The target is a bacterial XRE family transcriptional regulator.

Target sequence: MRDTDVLYGEDAQALRKKAGLTQTQLAERWGLTRQQIGRYEKTGQTVPPKEADAYRGLVLTVQRNAT

Starting antibody Fv, numbered sequentially along each chain: VH: EVQLVESGGGLVQPGGSLRLSCAASGFTFSNFEMNWVRQAPGKGLEWVGEIESFLGRDTTHYAESVKGRFTISRDDSKNSLYLQMNSLKTEDTAVYYCARLNVNYYGSGSSSDHESPWGQGTTVTVSS VL: DIVMTQTPLSLSVTPGQPASISCKSSQSLVSEDGDDMLNWVLQKPGQSPQRLIYEASKRDSGVPDRFSGSGSGTDFTLKISRVEAEDVGVYYCMQDIDAPTFGQGTKLEIK

A model of the two together, with the target as the first chain:
Amino acid sequence: MRDTDVLYGEDAQALRKKAGLTQTQLAERWGLTRQQIGRYEKTGQTVPPKEADAYRGLVLTVQRNAT
Amino acid sequence: EVQLVESGGGLVQPGGSLRLSCAASGFTFSNFEMNWVRQAPGKGLEWVGEIESFLGRDTTHYAESVKGRFTISRDDSKNSLYLQMNSLKTEDTAVYYCARLNVNYYGSGSSSDHESPWGQGTTVTVSS
Amino acid sequence: DIVMTQTPLSLSVTPGQPASISCKSSQSLVSEDGDDMLNWVLQKPGQSPQRLIYEASKRDSGVPDRFSGSGSGTDFTLKISRVEAEDVGVYYCMQDIDAPTFGQGTKLEIK
Repeated sequence: MRDTDVLYGEDAQALRKKAGLTQTQLAERWGLTRQQIGRYEKTGQTVPPKEADAYRGLVLTVQRNAT
Repeated sequence: EVQLVESGGGLVQPGGSLRLSCAASGFTFSNFEMNWVRQAPGKGLEWVGEIESFLGRDTTHYAESVKGRFTISRDDSKNSLYLQMNSLKTEDTAVYYCARLNVNYYGSGSSSDHESPWGQGTTVTVSS
Repeated sequence: DIVMTQTPLSLSVTPGQPASISCKSSQSLVSEDGDDMLNWVLQKPGQSPQRLIYEASKRDSGVPDRFSGSGSGTDFTLKISRVEAEDVGVYYCMQDIDAPTFGQGTKLEIK
């Protein structure tokens, strides 16, 4: 059973897509390579806590800017 | 001017250890992933490994041929990249380059974001 | 690991003539964003490598327009429309969709 406080790679990918960002655009925002974004977003892998918080924050930012 | 300068190469016996350094200047070092690439005498280029920028600072990746023997680290306060090489073998004999290989969309300007600088290399010889 | 296979491994060209180098990957190099993550790198004699082309077809700053990259997916080509003496060296393809890997290299010589 998956812990609801843990962000998995597939969920991270969904959050990025919901924010309307490509992997390249997210890499630009975070100062990372596209390859590192792809590594965070691998199915079944857990995202480290700081990056998980950053992914969740993408959706909050988009919702705020859309209003 | 973007510059990468490797140092620390030399002659070492099989089973020995050696630590390479790469001094970076002309860009915000902490914003970029860094790579080690090697070239054996008369041979092609072989990627050795990478270390991510400050957001992914604990993330390293290695070629299978060096995994478990080589460790990449960085010190952003010194603008320096390191390669610790342990349990060296004769097949590790090569010129070692530090480089930015991937397109990075972060940096001091748009053209510098796409640069792929390489150092001049430092020679490691592993021989009895 | 993604295997990169270059052909030919050696090429001898009369100055002013075209040259073409093929690179094939064991897996697709197309990113989720739809970009082909293939690079061309030149190492001139006695020098450090330098990138010429990124994302299959985009020239780095300062690279002459006689160099062009094409292809997609697993099949890529570097073309030099008119070879000059300064173009001698070893050309490598390199993928960066995942942990980078290089082709074997193609040595370009003037005949």

All structures and outcomes here are computed rather than measured, so read each binding effect as a prediction.

## Design 1: VH 103, VL 32

With VH V103R and VL E32D, predicted affinity is higher. The starting antibody has no reliable modeled placement, but now VL Asp32 forms salt bridges with target Arg16 and Lys17 and hydrogen bonds to Gln13. VH Arg103 only grazes target Thr33. Either substitution could be responsible, and both enter the parent sequence, the best design so far.

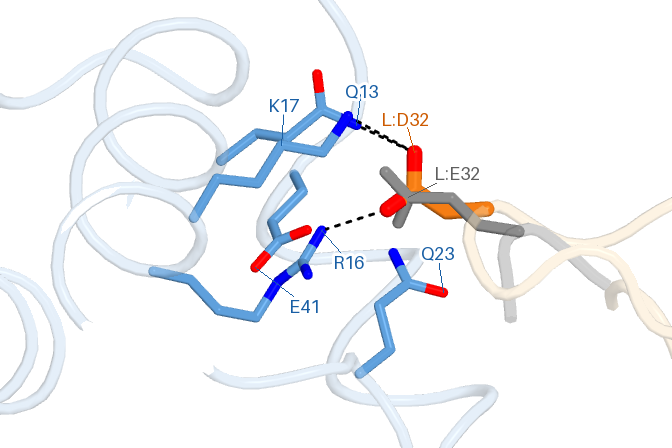
VL E32D beside target Gln13, Arg16 and Lys17, with the old side chain gray, the new one orange and target residues blue. Dashes in these pictures mark polar contacts in a single prediction; the discussion ignores those that don't recur across predictions.

## Design 2: VH 105, VL 32, 96, 98

VH Y105F with VL D32N+D96R+D98G is a far poorer predicted binder, with no dependable placement. In the parent sequence, VL Asp32 pairs with target Arg16 and Lys17, VL Asp98 with target Lys42, and VL Asp96 hydrogen bonds to target Gln35. Stripping acids from loops facing a basic surface is the likely problem.

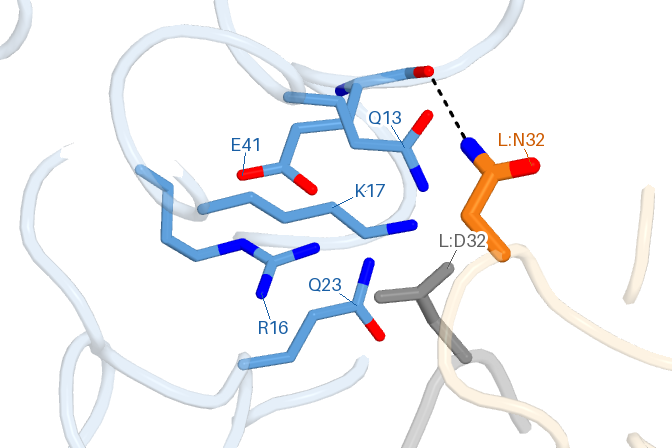
VL D32N near target Gln13, Arg16 and Lys17.

## Design 3: VH 102, VL 32

Predicted affinity is higher after VH N102L and VL D32E. VH Leu102 rests against target Thr33 and Gln35, as asparagine did. The restored VL Glu32 keeps the salt bridge to target Arg16, loses Lys17 and Gln13, and reaches the Gln23 backbone, while VL Asp33 gains a hydrogen bond to target Thr22. These trades reveal no single cause. Both substitutions are kept.

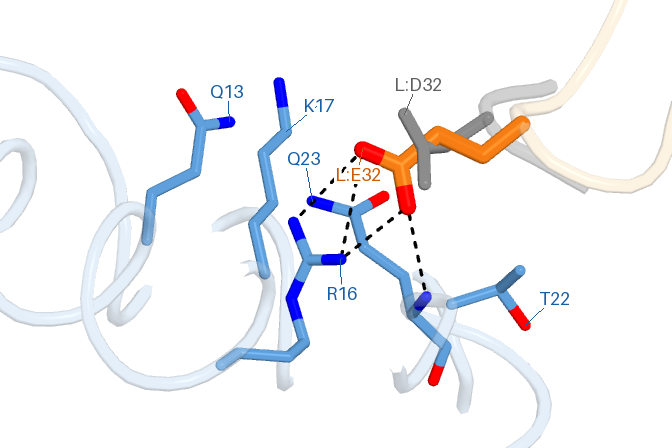
VL D32E near target Arg16, Thr22 and Gln23, with the old binder laid onto the new pose.

## Design 4: VH 55, 102, VL 32, 96

Combining VH L55E+L102K with VL E32D+D96P gives much lower predicted affinity and no credible complex. Charges replace leucines that lay against target Gly31, Thr33 and Gln35. Proline may also disturb the VL 96 backbone, which hydrogen bonded to target Arg34 and Gln35. The parent sequence stands.

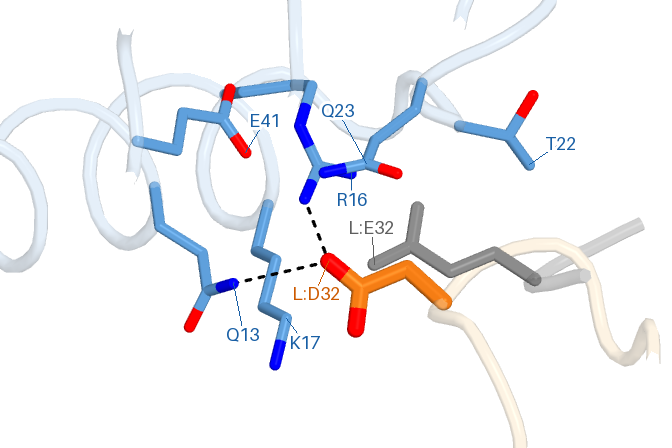
VL E32D beside target Arg16, Lys17 and Gln23.

## Design 5: VH 53, 107, VL 97, 99

VH S53T+G107P with VL I97L+A99F is a better predicted binder and becomes the parent sequence. VL Phe99 meets target Arg39, where alanine made no steady contact, and aromatic rings suit arginine's flat charged group. VL Leu97 preserves a backbone hydrogen bond to target Arg34. The new VH residues only brush the target, but neighboring VH Phe54 gains contact with target Trp30, so the benefit may be shared.

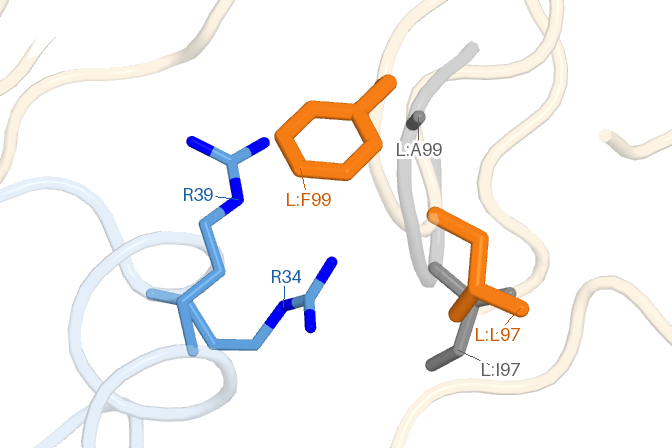
VL I97L+A99F with target Arg34 and Arg39.

## Design 6: VH 54, VL 97

VH F54Y and VL L97S lower predicted affinity. VH Phe54 nestles among target Trp30, Leu32, Tyr40 and Glu51, whereas tyrosine holds no steady contact. Its hydroxyl may fit poorly in this largely nonpolar patch. VL Ser97 retains its backbone bond to target Arg34, though VL Asp96 loses its own.

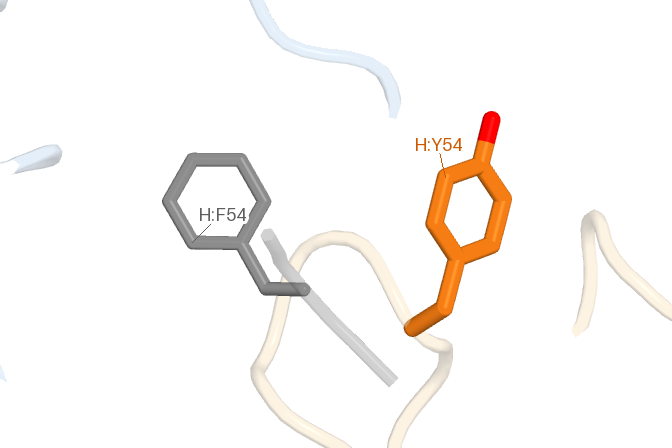
VH F54Y, with the old binder laid onto the new pose and no target residue close enough to draw.

## Design 7: VH 52, VL 32

Pairing VH E52K with VL E32M makes a much poorer predicted binder. VH Lys52 gives up glutamate's hydrogen bonds to target Thr33 and bonds to the Gly31 backbone instead. Neutral VL Met32 still touches target Gln23 but cannot form the Arg16 salt bridge. New contacts elsewhere apparently do not compensate.

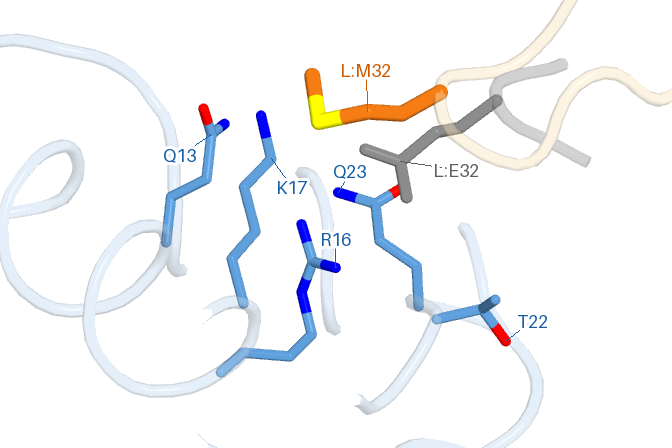
VL E32M near target Gln13, Arg16 and Gln23.

## Design 8: VH 55, 105

Predicted affinity is lower with VH L55I+Y105N. VH Ile55 touches target Leu32 rather than Lys50 and Glu51. The smaller VH Asn105 loses tyrosine's contact with target Ala27 and its backbone hydrogen bond to Leu32. VH Phe54 also leaves target Trp30, suggesting that both loops sit less snugly.

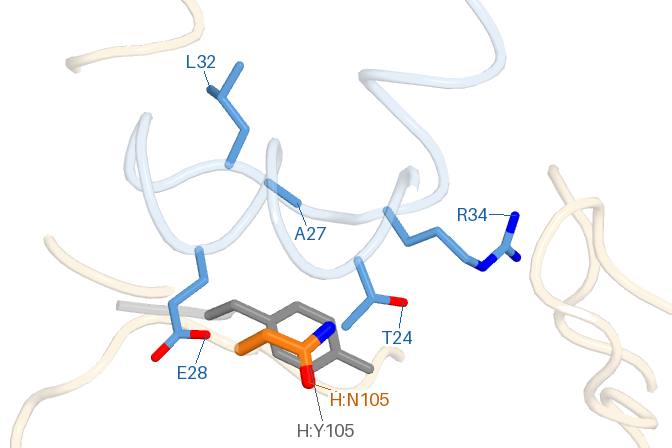
VH Y105N with target Thr24, Ala27, Glu28 and Leu32.

## Design 9: VH 104, VL 97

VH N104L with VL L97Y is a poorer predicted binder. VH Leu104 loses asparagine's faint contact with target Gly31, Leu32 and Thr33, and adjacent VH Tyr105 loses its backbone bond to target Leu32. VL Tyr97 still bonds to target Arg34 through its backbone, so the VH substitution seems the likelier cause.

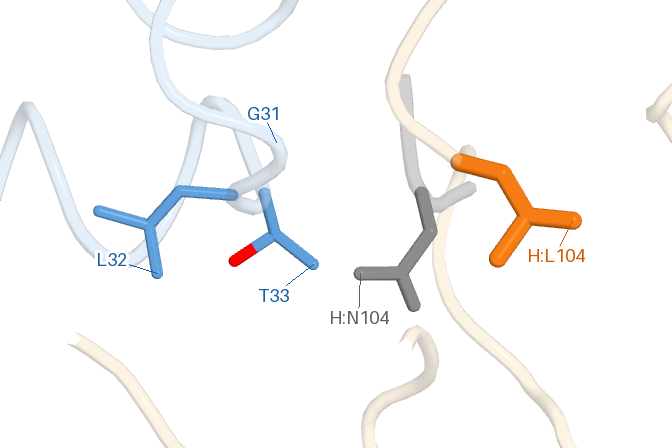
VH N104L beside target Gly31, Leu32 and Thr33.

## Design 10: VH 33, 104

VH E33N+N104Q yields higher predicted affinity. One carbon longer than asparagine, VH Gln104 hydrogen bonds to the target Gly31 backbone and lies along Leu32 and Thr33. VH Asn33 exchanges contact with target Thr33 for a hydrogen bond to Gln36. Meanwhile, VH Glu52 trades its bonds to target Thr33 for a salt bridge with Arg39. This reorganized polar network plausibly explains the gain, and both substitutions join the parent sequence.

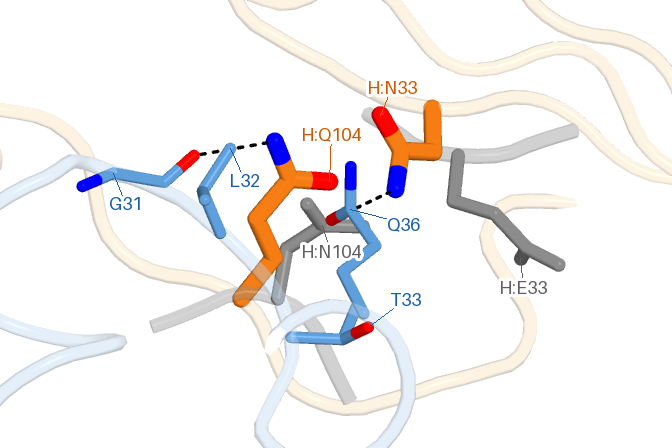
VH E33N+N104Q with target Gly31, Leu32, Thr33 and Gln36.

## Design 11: VL 31, 32

With VL S31D+E32D, predicted affinity is lower. VL Asp31 turns serine's contact with target Arg34 into a salt bridge, but the shorter VL Asp32 loses its bridge to target Lys17 and hydrogen bond to Gln23. Aspartate reached that lysine in design 1, so the preferred length probably depends on the surroundings.

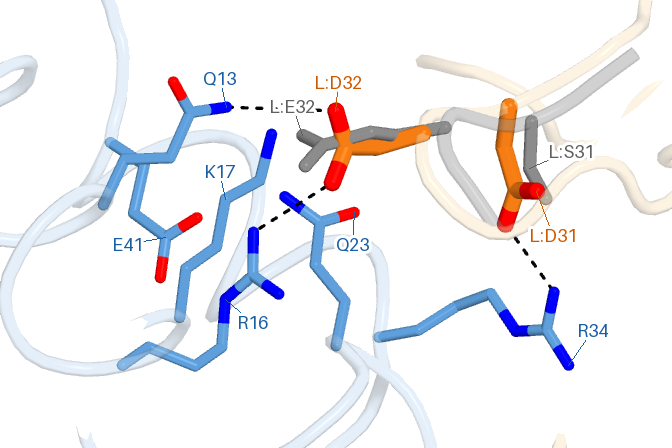
VL S31D+E32D near target Arg16, Lys17, Gln23 and Arg34.

## Design 12: VH 103, VL 98

VH R103L and VL D98S produce a poorer predicted binder. VH 103 only skims the target with either side chain. VL Ser98, however, gives up aspartate's salt bridge to target Arg39, which is the more apparent cost.

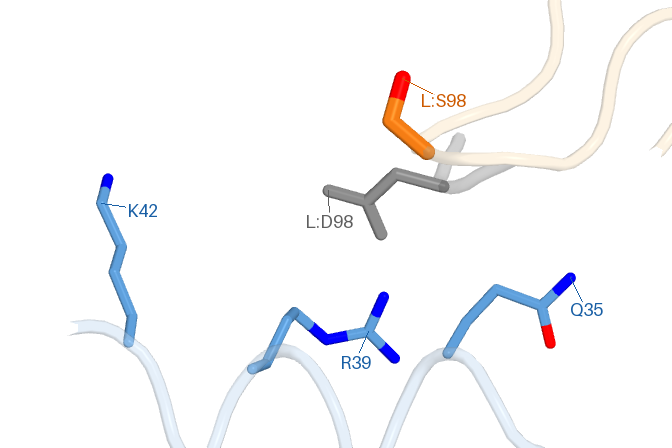
VL D98S with target Gln35, Arg39 and Lys42.

## Design 13: VH 102, 105, 106, VL 98

For VH L102D+Y105W+Y106P with VL D98E, predicted affinity is lower. VH Asp102 still meets target Gln35, but VH Trp105 lacks the backbone bond to target Leu32, and VH Pro106 makes no steady contact. VL Glu98 loses target Arg39 despite keeping its charge, hinting that geometry matters too.

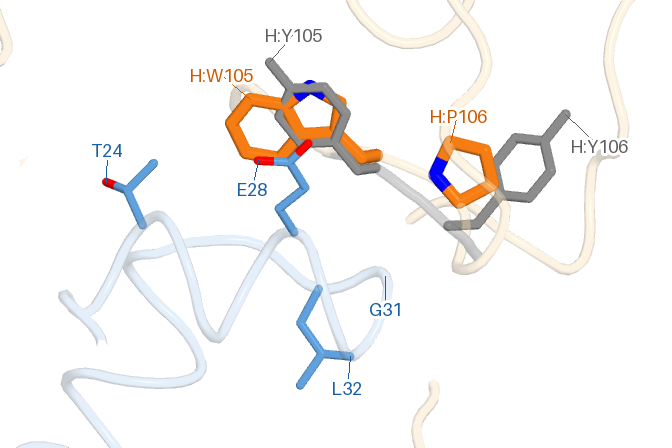
VH Y105W+Y106P near target Thr24, Glu28, Gly31 and Leu32.

## Design 14: VL 32, 33

VL E32R+D33P is a far poorer predicted binder that cannot be placed reliably. Arginine would bring positive charge toward target Arg16 and Lys17. Proline removes VL Asp33, which hydrogen bonds to target Thr24 and the Gln23 backbone. Both changes plausibly undermine this loop's hold.

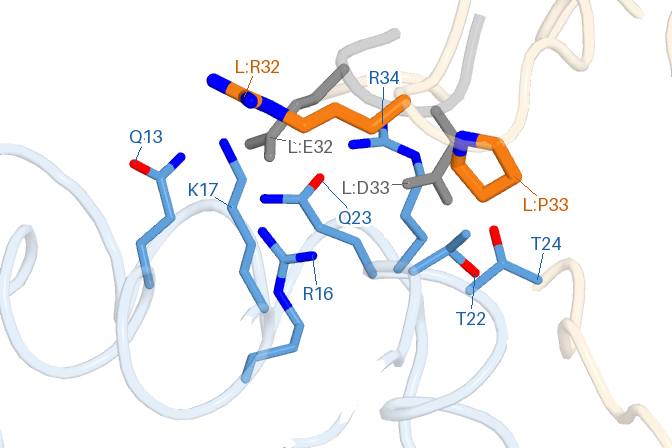
VL E32R+D33P laid onto the earlier design's pose, near target Arg16, Lys17, Gln23 and Thr24.

## Design 15: VL 33, 99

Predicted affinity is much lower for VL D33T+F99Y, and no trustworthy complex emerges. Threonine may not reproduce aspartate's bonds to target Gln23 and Thr24, while tyrosine adds a hydroxyl to the ring that met target Arg39. Their effects cannot be separated.

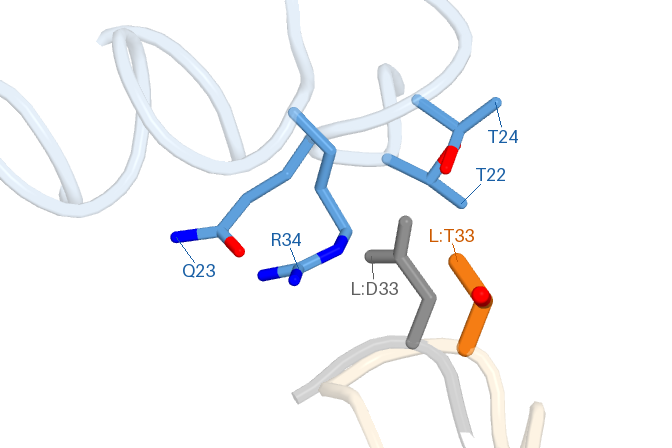
VL D33T beside target Thr22, Gln23 and Thr24.

## Design 16: VH 57, VL 33

VH R57Q plus VL D33S leaves predicted affinity far lower. VH Gln57 loses arginine's salt bridge to target Glu51. VL Ser33 still bonds to target Thr24 but releases Thr22 and Gln23, and VL Glu32 loses hydrogen bonds to target Gln13 and Gln23. Weakening separate patches at once may explain the large drop.

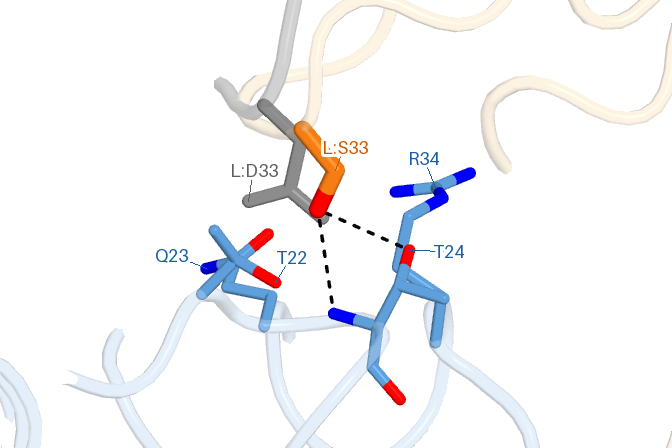
VL D33S near target Thr22, Gln23 and Thr24.

## What the predictions favor

Design 10 is the best overall, a far better predicted binder than the start, with a confidently modeled interface. It carries VH E33N+S53T+N102L+V103R+N104Q+G107P and VL I97L+A99F.

Final sequence: VH: EVQLVESGGGLVQPGGSLRLSCAASGFTFSNFNMNWVRQAPGKGLEWVGEIETFLGRDTTHYAESVKGRFTISRDDSKNSLYLQMNSLKTEDTAVYYCARLLRQYYPSGSSSDHESPWGQGTTVTVSS VL: DIVMTQTPLSLSVTPGQPASISCKSSQSLVSEDGDDMLNWVLQKPGQSPQRLIYEASKRDSGVPDRFSGSGSGTDFTLKISRVEAEDVGVYYCMQDLDFPTFGQGTKLEIK

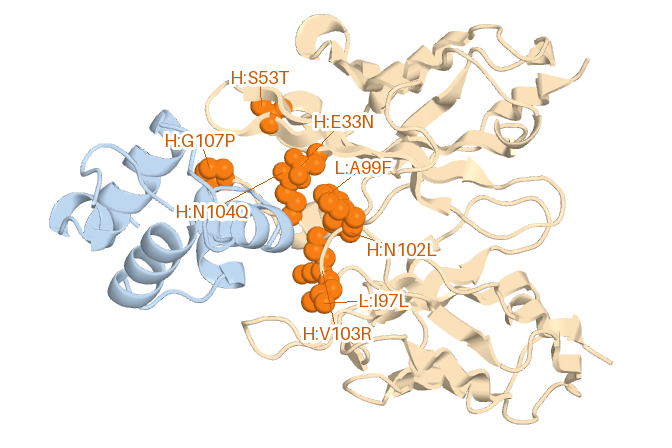
The final complex, with the target pale blue, the binder pale orange and side chains that differ from the start as orange spheres.

The predictions favor acids facing the target's basic residues: VL Glu32 for Arg16 and Lys17, and VH Glu50, VH Glu52 and VL Asp98 for Arg39. VH Arg57 supplies the opposite pairing with target Glu51.

They also favor nonpolar packing, with VH Phe54 against target Trp30, Leu32 and Tyr40, VL Phe99 against target Arg39, and leucines at VH 55 and 102. Hydrogen bonds complete the fit: VL Asp33 to target Gln23 and Thr24, VH Asn33 to target Gln36, VH Gln104 to target Gly31, and the VH Tyr105 backbone to target Leu32.

Because substitutions come in groups, individual preferences remain inferences. Still, the predictions argue against removing the acids at VL 32, 33 and 98, adding hydroxyls to the interface phenylalanines, or placing proline at VL 33 or 96, where the existing residues hydrogen bond to the target.